# Substitutions in an antibody Fv against an Endozoicomonas metal-binding protein

Target, a metal-binding protein from Endozoicomonas montiporae (possibly one domain of it): MQDSIHGHNVLNLIREHNQPVNIDELLTAISQHFGTESRFHTCSAEGLSADQLVELFLAKGKLVLENEQIHFVGCRCKH

Starting Fv: VH: QVQLQQSGAELMKPGASVKISCKATGYSFRFYTMAWVKQRPGHGLEWIGEIRSLSGITNYNEKFKGKATFTADTSSNTAYMQLSSLTSEDSAVYYCARLMEGELGMDYWGQGTTLTVSS VL: DIQMTQTTSSLSASLGDRVTISCRASQDIDNYLNWYQQKPDGTVKLLIYYASKLQSGVPSRFSGSGSGTDYSLTISNLEQEDIATYFCQQSYSYPWTFGGGTKLEIK

The two are predicted to dock like this:
């Protein structure tokens, strides 16, 4: 039985950091904060690993990569 | 620097299948969606569909369902499109292109792969 | 499906000119409109995304404008390297669709 963590907690973690991170640093921070076996969900998806959650956030525009560094952008929803 | 290198030109017979590859370098392949686009001479551009590279989630233009099949291999940073049951209507240049974050547009394109289907 | 229309299929202009290429969507696409350049060798580049945002590395003489159903690409101070075909494309709803293209020639 696994507790599922809502993806906004990962966005909050990113916002709480004062310095830019790359994807590997972000995944390490997620693992350290939530645990290596954690699963994540959003309104549209369940059972995500940390890297699948990051893929989803980039696809939906909640995060962007610039010079290999993660930037929080917030929700950019399409119809 | 982002580069998408596609496999070379193909000459095929009707009824065959072909697999076009798109090797990505210069970015974190597994976190981006790859789109595929068809260009026939004089017919402009058609979006075939896309695949999220890590999760494998696909979205196909209904016109190409049953014709095109996408896969992605994160160990080789390569996306693939297979076209089945080839006809002369499949003769075209095919592009892979990376989606921007937010699915806004296609920011980097491969060089194109020419497919010729003739008897 | 959303139809994208570029009524001008080809356009001829002089070096240094300012040209405007039009694109119309069959419904409101809320600025989810992109412009691509295809060079004669087949090379494709994104120029403008989200109606008016300039892609990194694209010269500032390219600009995009419009809203709703009517959009434009403007090229100021036309250069020889701008010989290409220009396509609009909507990313508002699936399937994504392209305009028919506008071929730009330098006379």
């Amino acid at each position: 039985m696994q507790d599922s963590i809502h993806g906004h907690n990962v966005l909050n973690l990113i916002r709480e950091h004062n310095q830019p991170v790359n994807i590997d640093e972000l995944l390490t921070a997620i693992s350290q904060h939530f645990g290596t076996e954690s699963r994540f969900h959003t309104c549209s998806a369940e059972g995500l690993s940390a890297d699948q959650l990051v893929e989803l956030f980039l696809a939906k525009g909640k995060l962007v990569l610039e010079n290999e560094q993660i930037h929080f952008v917030g929700c950019r929803c399409k119809h | 620097q982002v580069q998408l290198q596609q496999s070379g030109a193909e000459l095929m017979k009707p009824g065959a299948s072909v697999k076009i590859s798109c090797k990505a370098t210069g970015y974190s392949f597994r976190f981006y969606t790859m789109a595929w686009v068809k260009q026939r001479p004089g017919h402009g551009l058609e979006w075939i569909g896309e695949i999220r590279s890590l999760s494998g989630i696909t979205n196909y233009n209904e016109k190409f369902k049953g014709k095109a099949t996408f896969t992605a291999d994160t160990s080789s940073n390569t996306a693939y499109m297979q076209l089945s049951s080839l006809t002369s209507e499949d003769s075209a240049v095919y592009y892979c292109a990376r989606l921007m974050e937010g699915e806004l547009g296609m920011d980097y394109w491969g060089q194109g792969t020419t497919l010729t289907v003739s008897s | 499906d959303i139809q994208m229309t570029q009524t001008t299929s080809s356009l001829s202009a002089s070096l240094g000119d300012r040209v405007t290429i039009s694109c119309r969507a069959s419904q409101d696409i809320d600025n989810y409109l992109n412009w691509y350049q295809q060079k004669p060798d087949g090379t494709v580049k994104l120029l403008i995304y989200y109606a008016s945002k300039l892609q990194s590395g694209v010269p500032s003489r390219f600009s995009g404008s419009g809203s709703g159903t009517d959009y434009s690409l403007t090229i100021s101070n036309l250069e020889q390297e701008d010989i290409a075909t220009y396509f609009c494309q909507q990313s508002y709803s699936y399937p994504w669709t392209f305009g028919g293209g506008t071929k730009l020639e330098i006379k």

HC and LC mark the binder's heavy and light chains, each numbered sequentially. All structures and changes in binding are computed predictions, and none was confirmed by measurement.

The site centers on a target helix bearing acidic D51 and E55 alongside hydrophobic V54, L58 and A59, next to a strand carrying V64 and L65. At the start, HC CDR-H1 and CDR-H2 lie against the helix, CDR-H3 reaches both helix and strand, and the LC meets target K78 and H79.

## The helix and the neighboring strand

Design 1, HC F31Y/L54W with LC Y32S, is a poorer predicted binder than the start, and its pose is uncertain. HC F31 had rested on target I23, D51, V54, E55 and L58, and HC L54 on D51, Q52 and E55, while LC Y32 only grazed the target. An added hydroxyl or a bulky indole may fit badly against the helix, but the effects cannot be separated.

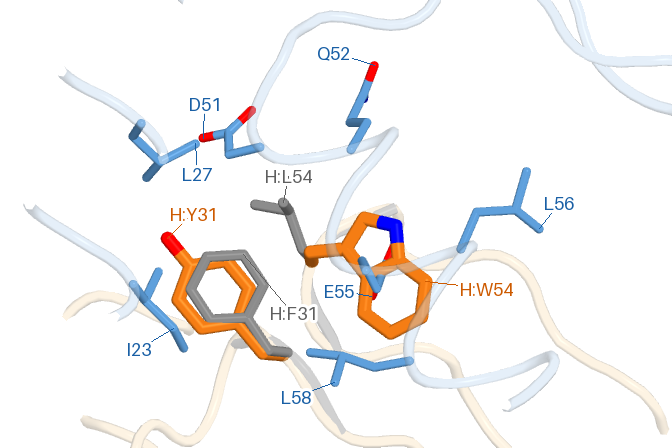
HC F31Y/L54W laid onto the earlier pose near target I23, D51, E55 and L58, with old side chains gray, new ones orange and target residues blue. Only one of the repeated predictions is pictured each time, with dashes for its possible hydrogen bonds; the description keeps to bonds found in a majority of the models.

Design 2, HC S55A/E101T, is a far better predicted binder and becomes the best design so far. HC A55 gives up the serine's hydrogen bonds to target E55, and HC S53 and L54 lose their backbone bonds to it, but HC R52 now forms a salt bridge with E55 and packs on A59. HC T101 keeps the glutamate's hydrogen bond to the target L65 backbone and its contact with L58, while trading V64 for L65 as a packing partner. HC E103 gains a salt bridge to target K78. A small, neutral hydrogen bonder plausibly suits these leucines better than a carboxylate, though neither substitution is tested alone.

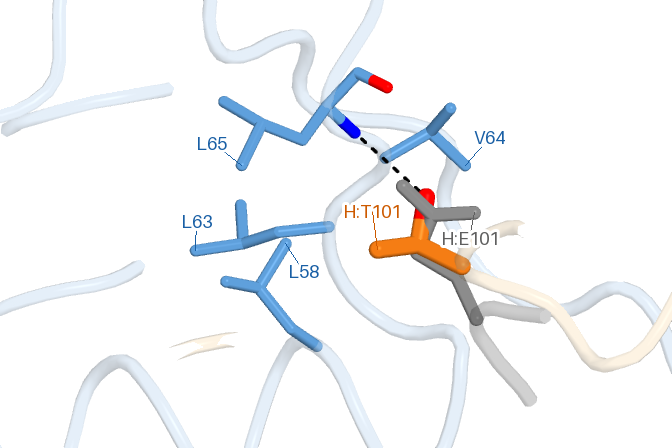
HC E101T beside target L58, L63, V64 and L65.

With HC S28D/Y32T/T101I, design 3 is much less likely to bind than design 2, by the model, and has no reliable pose. Threonine replaces the HC Y32 ring that lay on target L65, and isoleucine lacks the hydroxyl with which HC T101 can bond to that residue's backbone. HC D28 also puts a negative charge where serine brushed target I23 and E68.

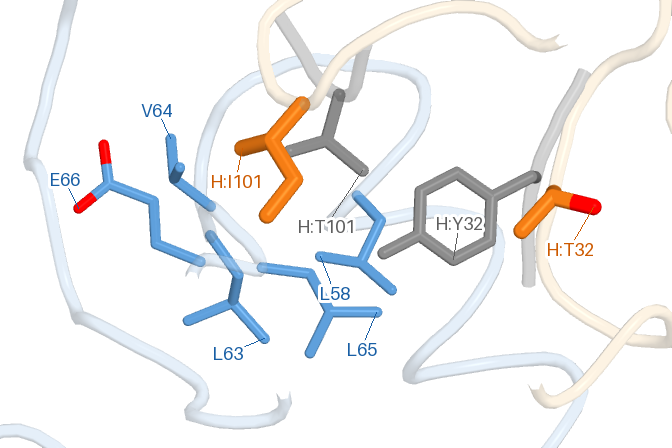
HC T101I/Y32T laid onto the earlier pose near target L58, V64, L65 and E66.

Design 4 pairs HC Y32D with LC S91A and is predicted to destabilize the complex greatly, leaving its geometry unresolved. LC S91 bonded to target K78 through its backbone, which alanine could also do. Suspicion therefore falls on the aspartate, a poor chemical match for target L65.

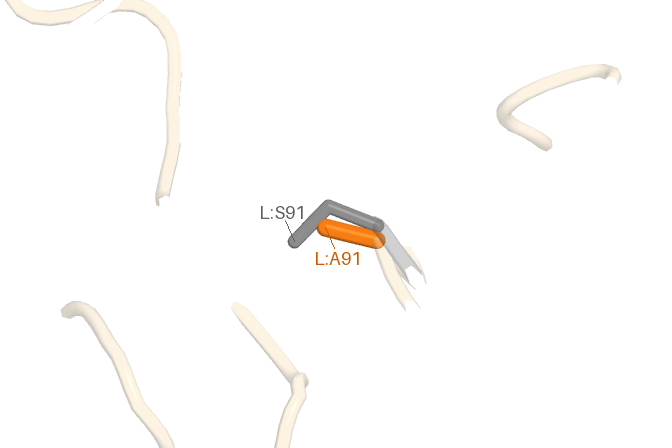
LC S91A laid onto the earlier pose, with no target residue close enough to be drawn.

HC F31Y/G102D, design 5, gives a far poorer predicted binder that the model cannot place with confidence. The tyrosine brings a hydroxyl into the largely hydrophobic patch that HC F31 occupied. Aspartate adds charge and restricts the backbone where HC G102 skimmed target L58. Either could be costly.

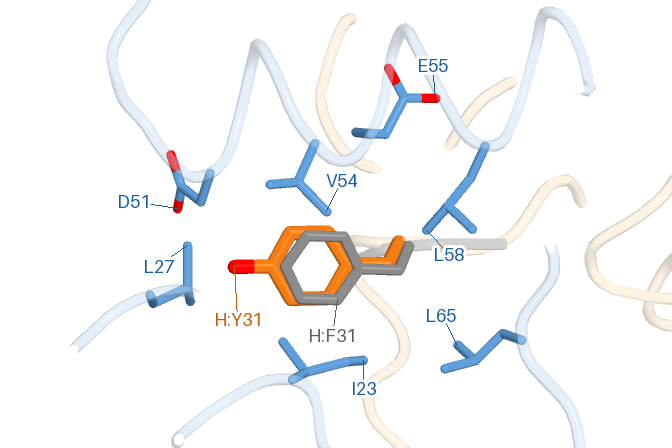
HC F31Y laid onto the earlier pose among target I23, L27, V54, L58 and L65.

Design 6, HC R30N with LC Y92W, is less likely to bind, by the model. HC R30 formed a salt bridge with target D51, whereas asparagine only grazes E55. LC W92 keeps the tyrosine's contact with target H79 and adds packing and a backbone hydrogen bond to K78. Those gains apparently do not repay the lost charge pair.

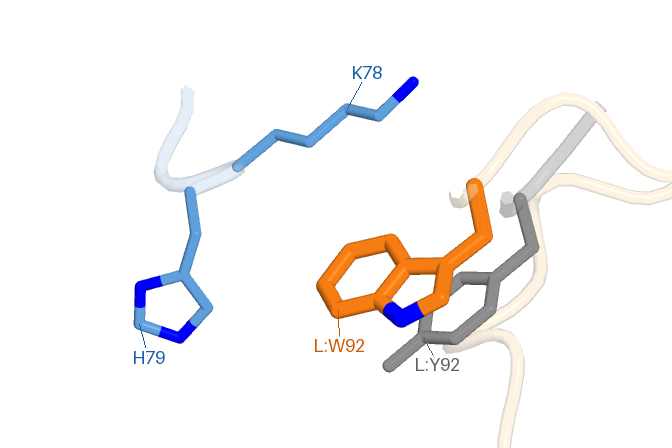
LC Y92W beside target K78 and H79.

For design 7, HC G26Y/L54F, the predicted complex is strongly destabilized and the pose doubtful. HC G26 hardly reached target E68, while HC L54 lay across D51, Q52 and E55. A rigid ring may follow that helical surface less well than leucine, although replacing the glycine could also disturb CDR-H1.

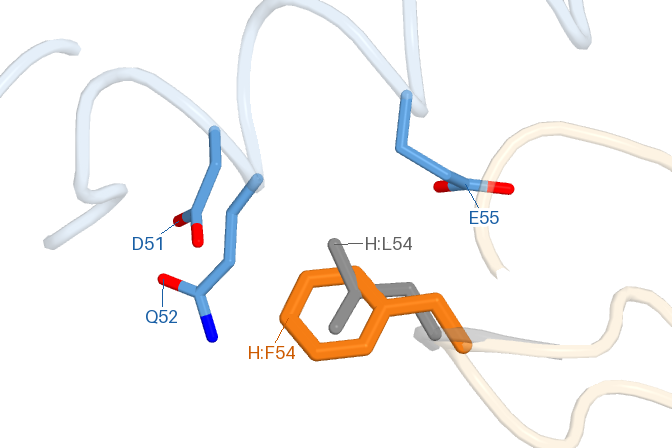
HC L54F against target D51, Q52 and E55.

HC R52N/G102R makes design 8 a much poorer predicted binder, without a dependable pose. Asparagine is too short and has no charge to reproduce HC R52's salt bridge with target E55, and it probably loses the A59 contact too. Arginine at HC 102 introduces a long cation near target L58, on a side of the site that already holds K60 and K78.

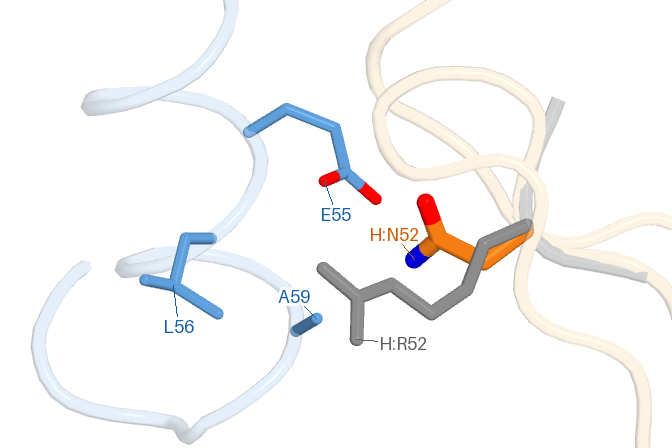
HC R52N laid onto the earlier pose near target E55, L56 and A59.

Design 9, HC S28D/Y32T, is far less likely to bind, by the model, and its placement is uncertain. This is design 3 with HC T101 intact, so the CDR-H1 pair is enough for a large loss. Removing the ring from target L65, repelling target E68, or both could account for it.

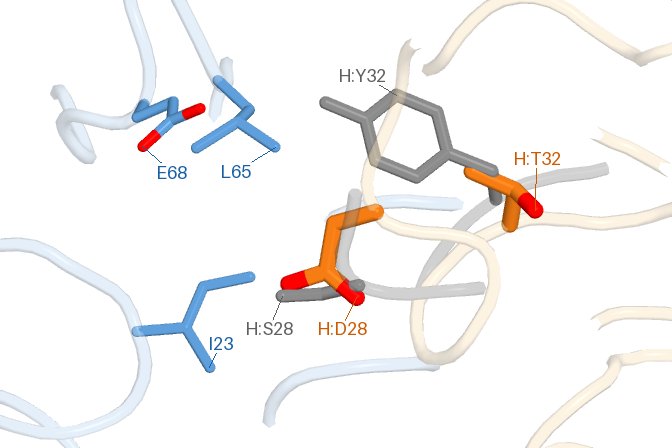
HC Y32T/S28D near target I23, L65 and E68.

## The rim of the site and the target's tail

Design 10, HC G26L with LC Y92R, leaves predicted binding about level with design 2, which stays the best design so far. HC L26 makes no lasting contact where glycine grazed target E68. LC R92 merely brushes target K78 and H79, where tyrosine packed on H79. Both positions appear peripheral.

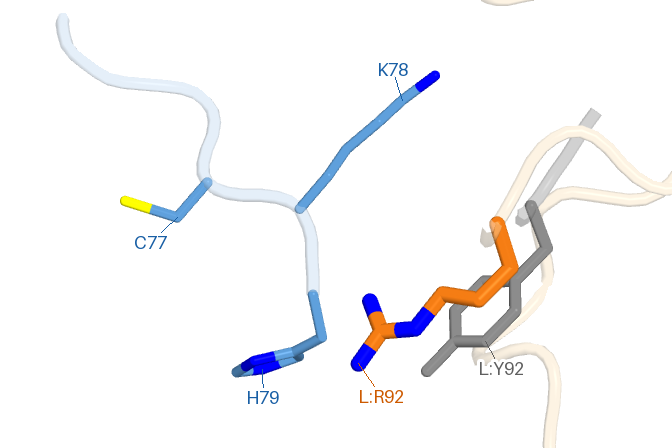
LC Y92R near target C77, K78 and H79.

In design 11, HC L54Y with LC Y32D/Y92Q is predicted to destabilize the complex severely, and no trustworthy pose emerges. LC Y32 had packed on target K78 and LC Y92 on H79, so both rings at the tail go at once. HC 54 again receives an aromatic against the helix, a feature shared with designs 1 and 7, though never isolated.

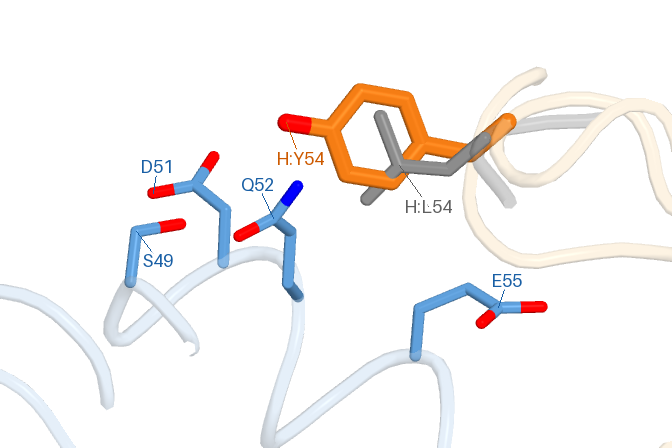
HC L54Y near target S49, D51, Q52 and E55.

Design 12, HC T101V with LC Y92R, is a far poorer predicted binder with an unsettled pose. Because LC Y92R was tolerated in design 10, the valine is the likelier cause. It has nearly the shape of threonine and could still touch target L58 and L65, but its side chain cannot bond to the L65 backbone. This suggests that the hydroxyl matters.

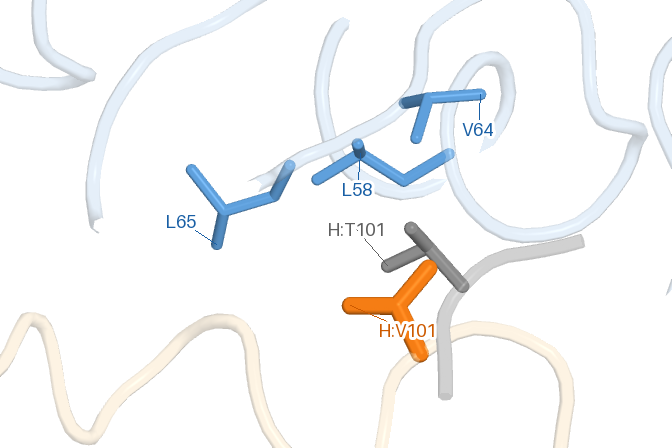
HC T101V beside target L58, V64 and L65.

The model finds design 13, HC G26L/Y32I/E103Y, much less likely to bind and cannot settle on a pose. HC G26L was tolerated earlier, which points to the other substitutions. Isoleucine keeps HC 32 hydrophobic but removes the ring from target L65, and tyrosine cannot make HC E103's salt bridge to target K78.

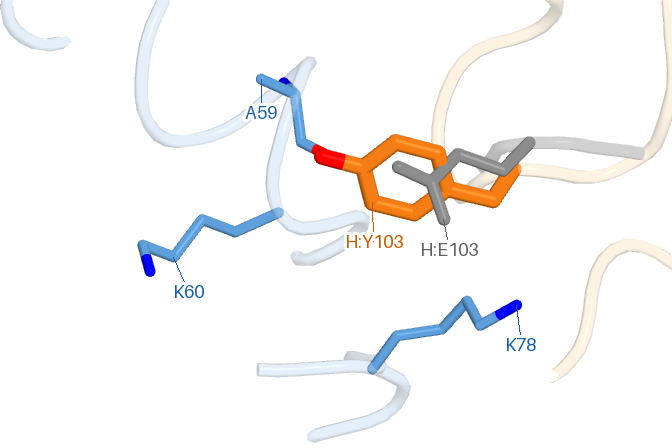
HC E103Y near target A59, K60 and K78.

Design 14, LC Y32N/W96L, is predicted to stabilize the complex and replaces design 2 as the best design so far. LC N32 only skims target K78, on which tyrosine packed, and LC L96 loses the tryptophan's faint contact with it. LC S91 and Y92 also let go of the tail. Meanwhile HC F31 extends its packing to target L27 and L65, and the HC S28 backbone bonds to target E68. Smaller LC side chains may let the HC settle more closely, though the contacts do not show which substitution is responsible.

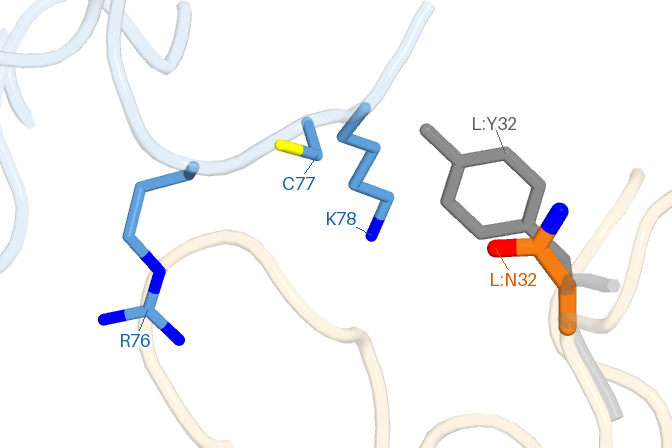
LC Y32N near target R76, C77 and K78.

## CDR-H3 and the helix face

Design 15, HC G102F with LC D30S, is a much poorer predicted binder than design 14, and its pose is unreliable. HC G102 had a backbone hydrogen bond to target K78, and LC D30 had no persistent target contact. A large ring could strain the loop, but these contacts do not establish the cause.

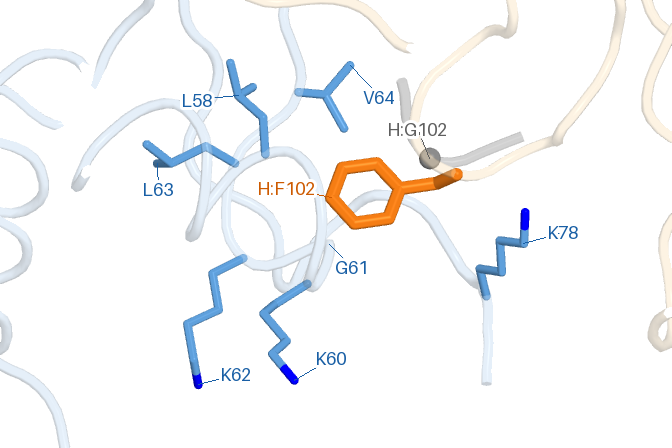
HC G102F laid onto the earlier pose near target L58, G61, V64 and K78.

Design 16, HC M100Q/G102F with LC Y92D, is more likely to bind, by the model, and is carried forward as the best design so far. HC F102 exchanges the glycine's backbone bond to target K78 for packing on V64 and V73, a hydrophobic surface well suited to a phenyl ring. Neither HC 100 nor LC 92 holds a steady target contact before or after. Since design 15 has the same phenylalanine, its value evidently depends on the accompanying substitutions, perhaps through the shape of CDR-H3.

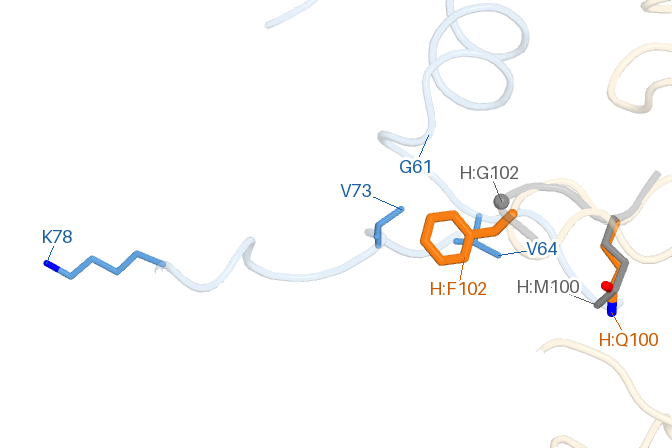
HC G102F/M100Q near target G61, V64, V73 and K78.

With HC F31I/L54K, design 17 is predicted to be far less stable as a complex than design 16, and it lacks a credible pose. HC F31 spanned target I23, L27, D51, V54, E55, L58 and L65, a surface that isoleucine is unlikely to fill. Lysine at HC 54 looks complementary to target D51 and E55, but any attraction does not rescue this combination.

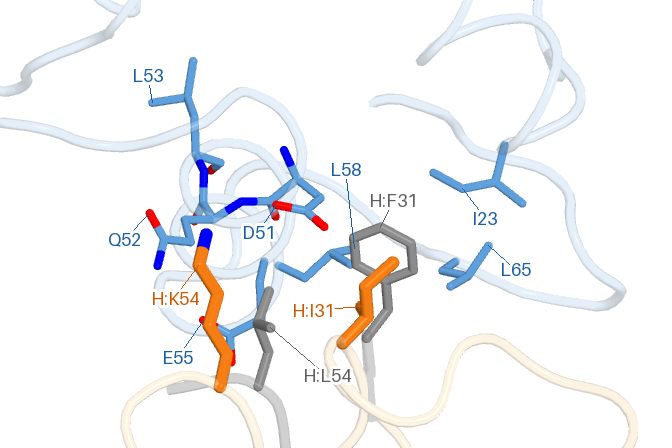
HC F31I/L54K laid onto the earlier pose near target I23, D51, E55 and L58.

Design 18, HC Y27W/L54W, is a far poorer predicted binder whose pose remains in doubt. HC Y27 had only slight contact with target E68, so an indole there might act through the loop's conformation. At HC 54, tryptophan may be too bulky for the place leucine held on target D51, Q52 and E55.

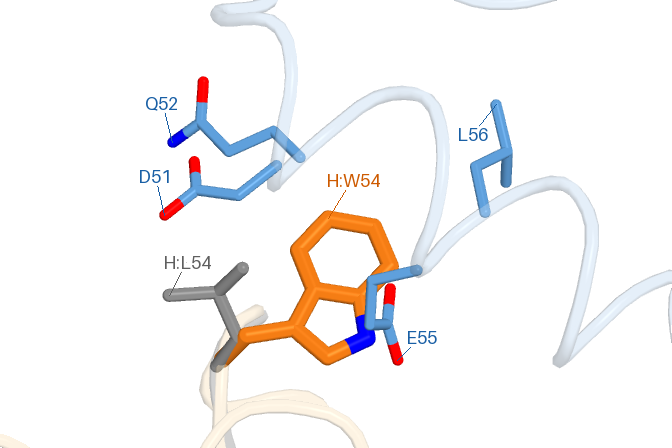
HC L54W laid onto the earlier pose near target D51, Q52, E55 and L56.

## What the target wants

Design 16 is the best overall, a far better predicted binder than the start, with a confidently modelled interface. It carries HC S55A/M100Q/E101T/G102F and LC Y32N/Y92D/W96L.

Its sequence: VH: QVQLQQSGAELMKPGASVKISCKATGYSFRFYTMAWVKQRPGHGLEWIGEIRSLAGITNYNEKFKGKATFTADTSSNTAYMQLSSLTSEDSAVYYCARLQTFELGMDYWGQGTTLTVSS VL: DIQMTQTTSSLSASLGDRVTISCRASQDIDNNLNWYQQKPDGTVKLLIYYASKLQSGVPSRFSGSGSGTDYSLTISNLEQEDIATYFCQQSDSYPLTFGGGTKLEIK

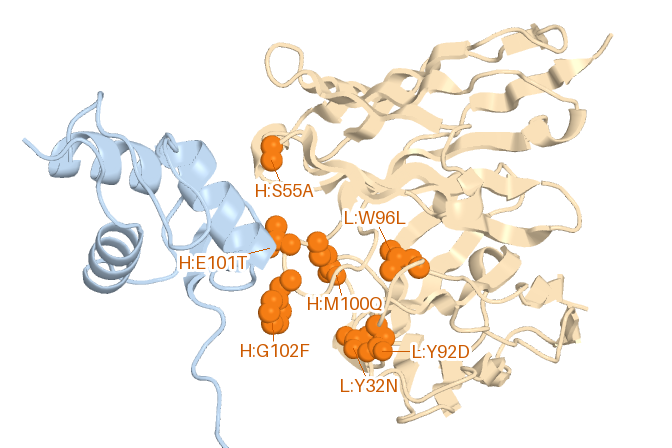
The whole final complex, with the target pale blue, the binder pale orange and side chains that differ from the start as orange spheres.

The predictions favor an interface carried by the HC. On the hydrophobic patch, they favor phenylalanine at HC 31 against target I23, L27, V54, L58 and L65. Phenylalanine at HC 102 can cover target V64 and V73, though it succeeds only alongside HC Q100 and LC D92 among the designs tried.

Along the strand, the favored residues combine packing with hydrogen bonding: HC Y32 and T101 both bond to the target L65 backbone, and HC S28 bonds to E68 in the loop beyond. On the acidic helix face, the model prefers arginines at HC 30 and 52, paired with target D51 and E55, and leucine at HC 54.

The predictions argue against aromatics or lysine at HC 54, replacing HC F31 or Y32, a purely aliphatic HC 101, and charge at HC 102. Each of these was tried only in combination, so the individual blame is inferred. LC packing on target K78 and H79 appears dispensable when the HC sits well on the helix and strand.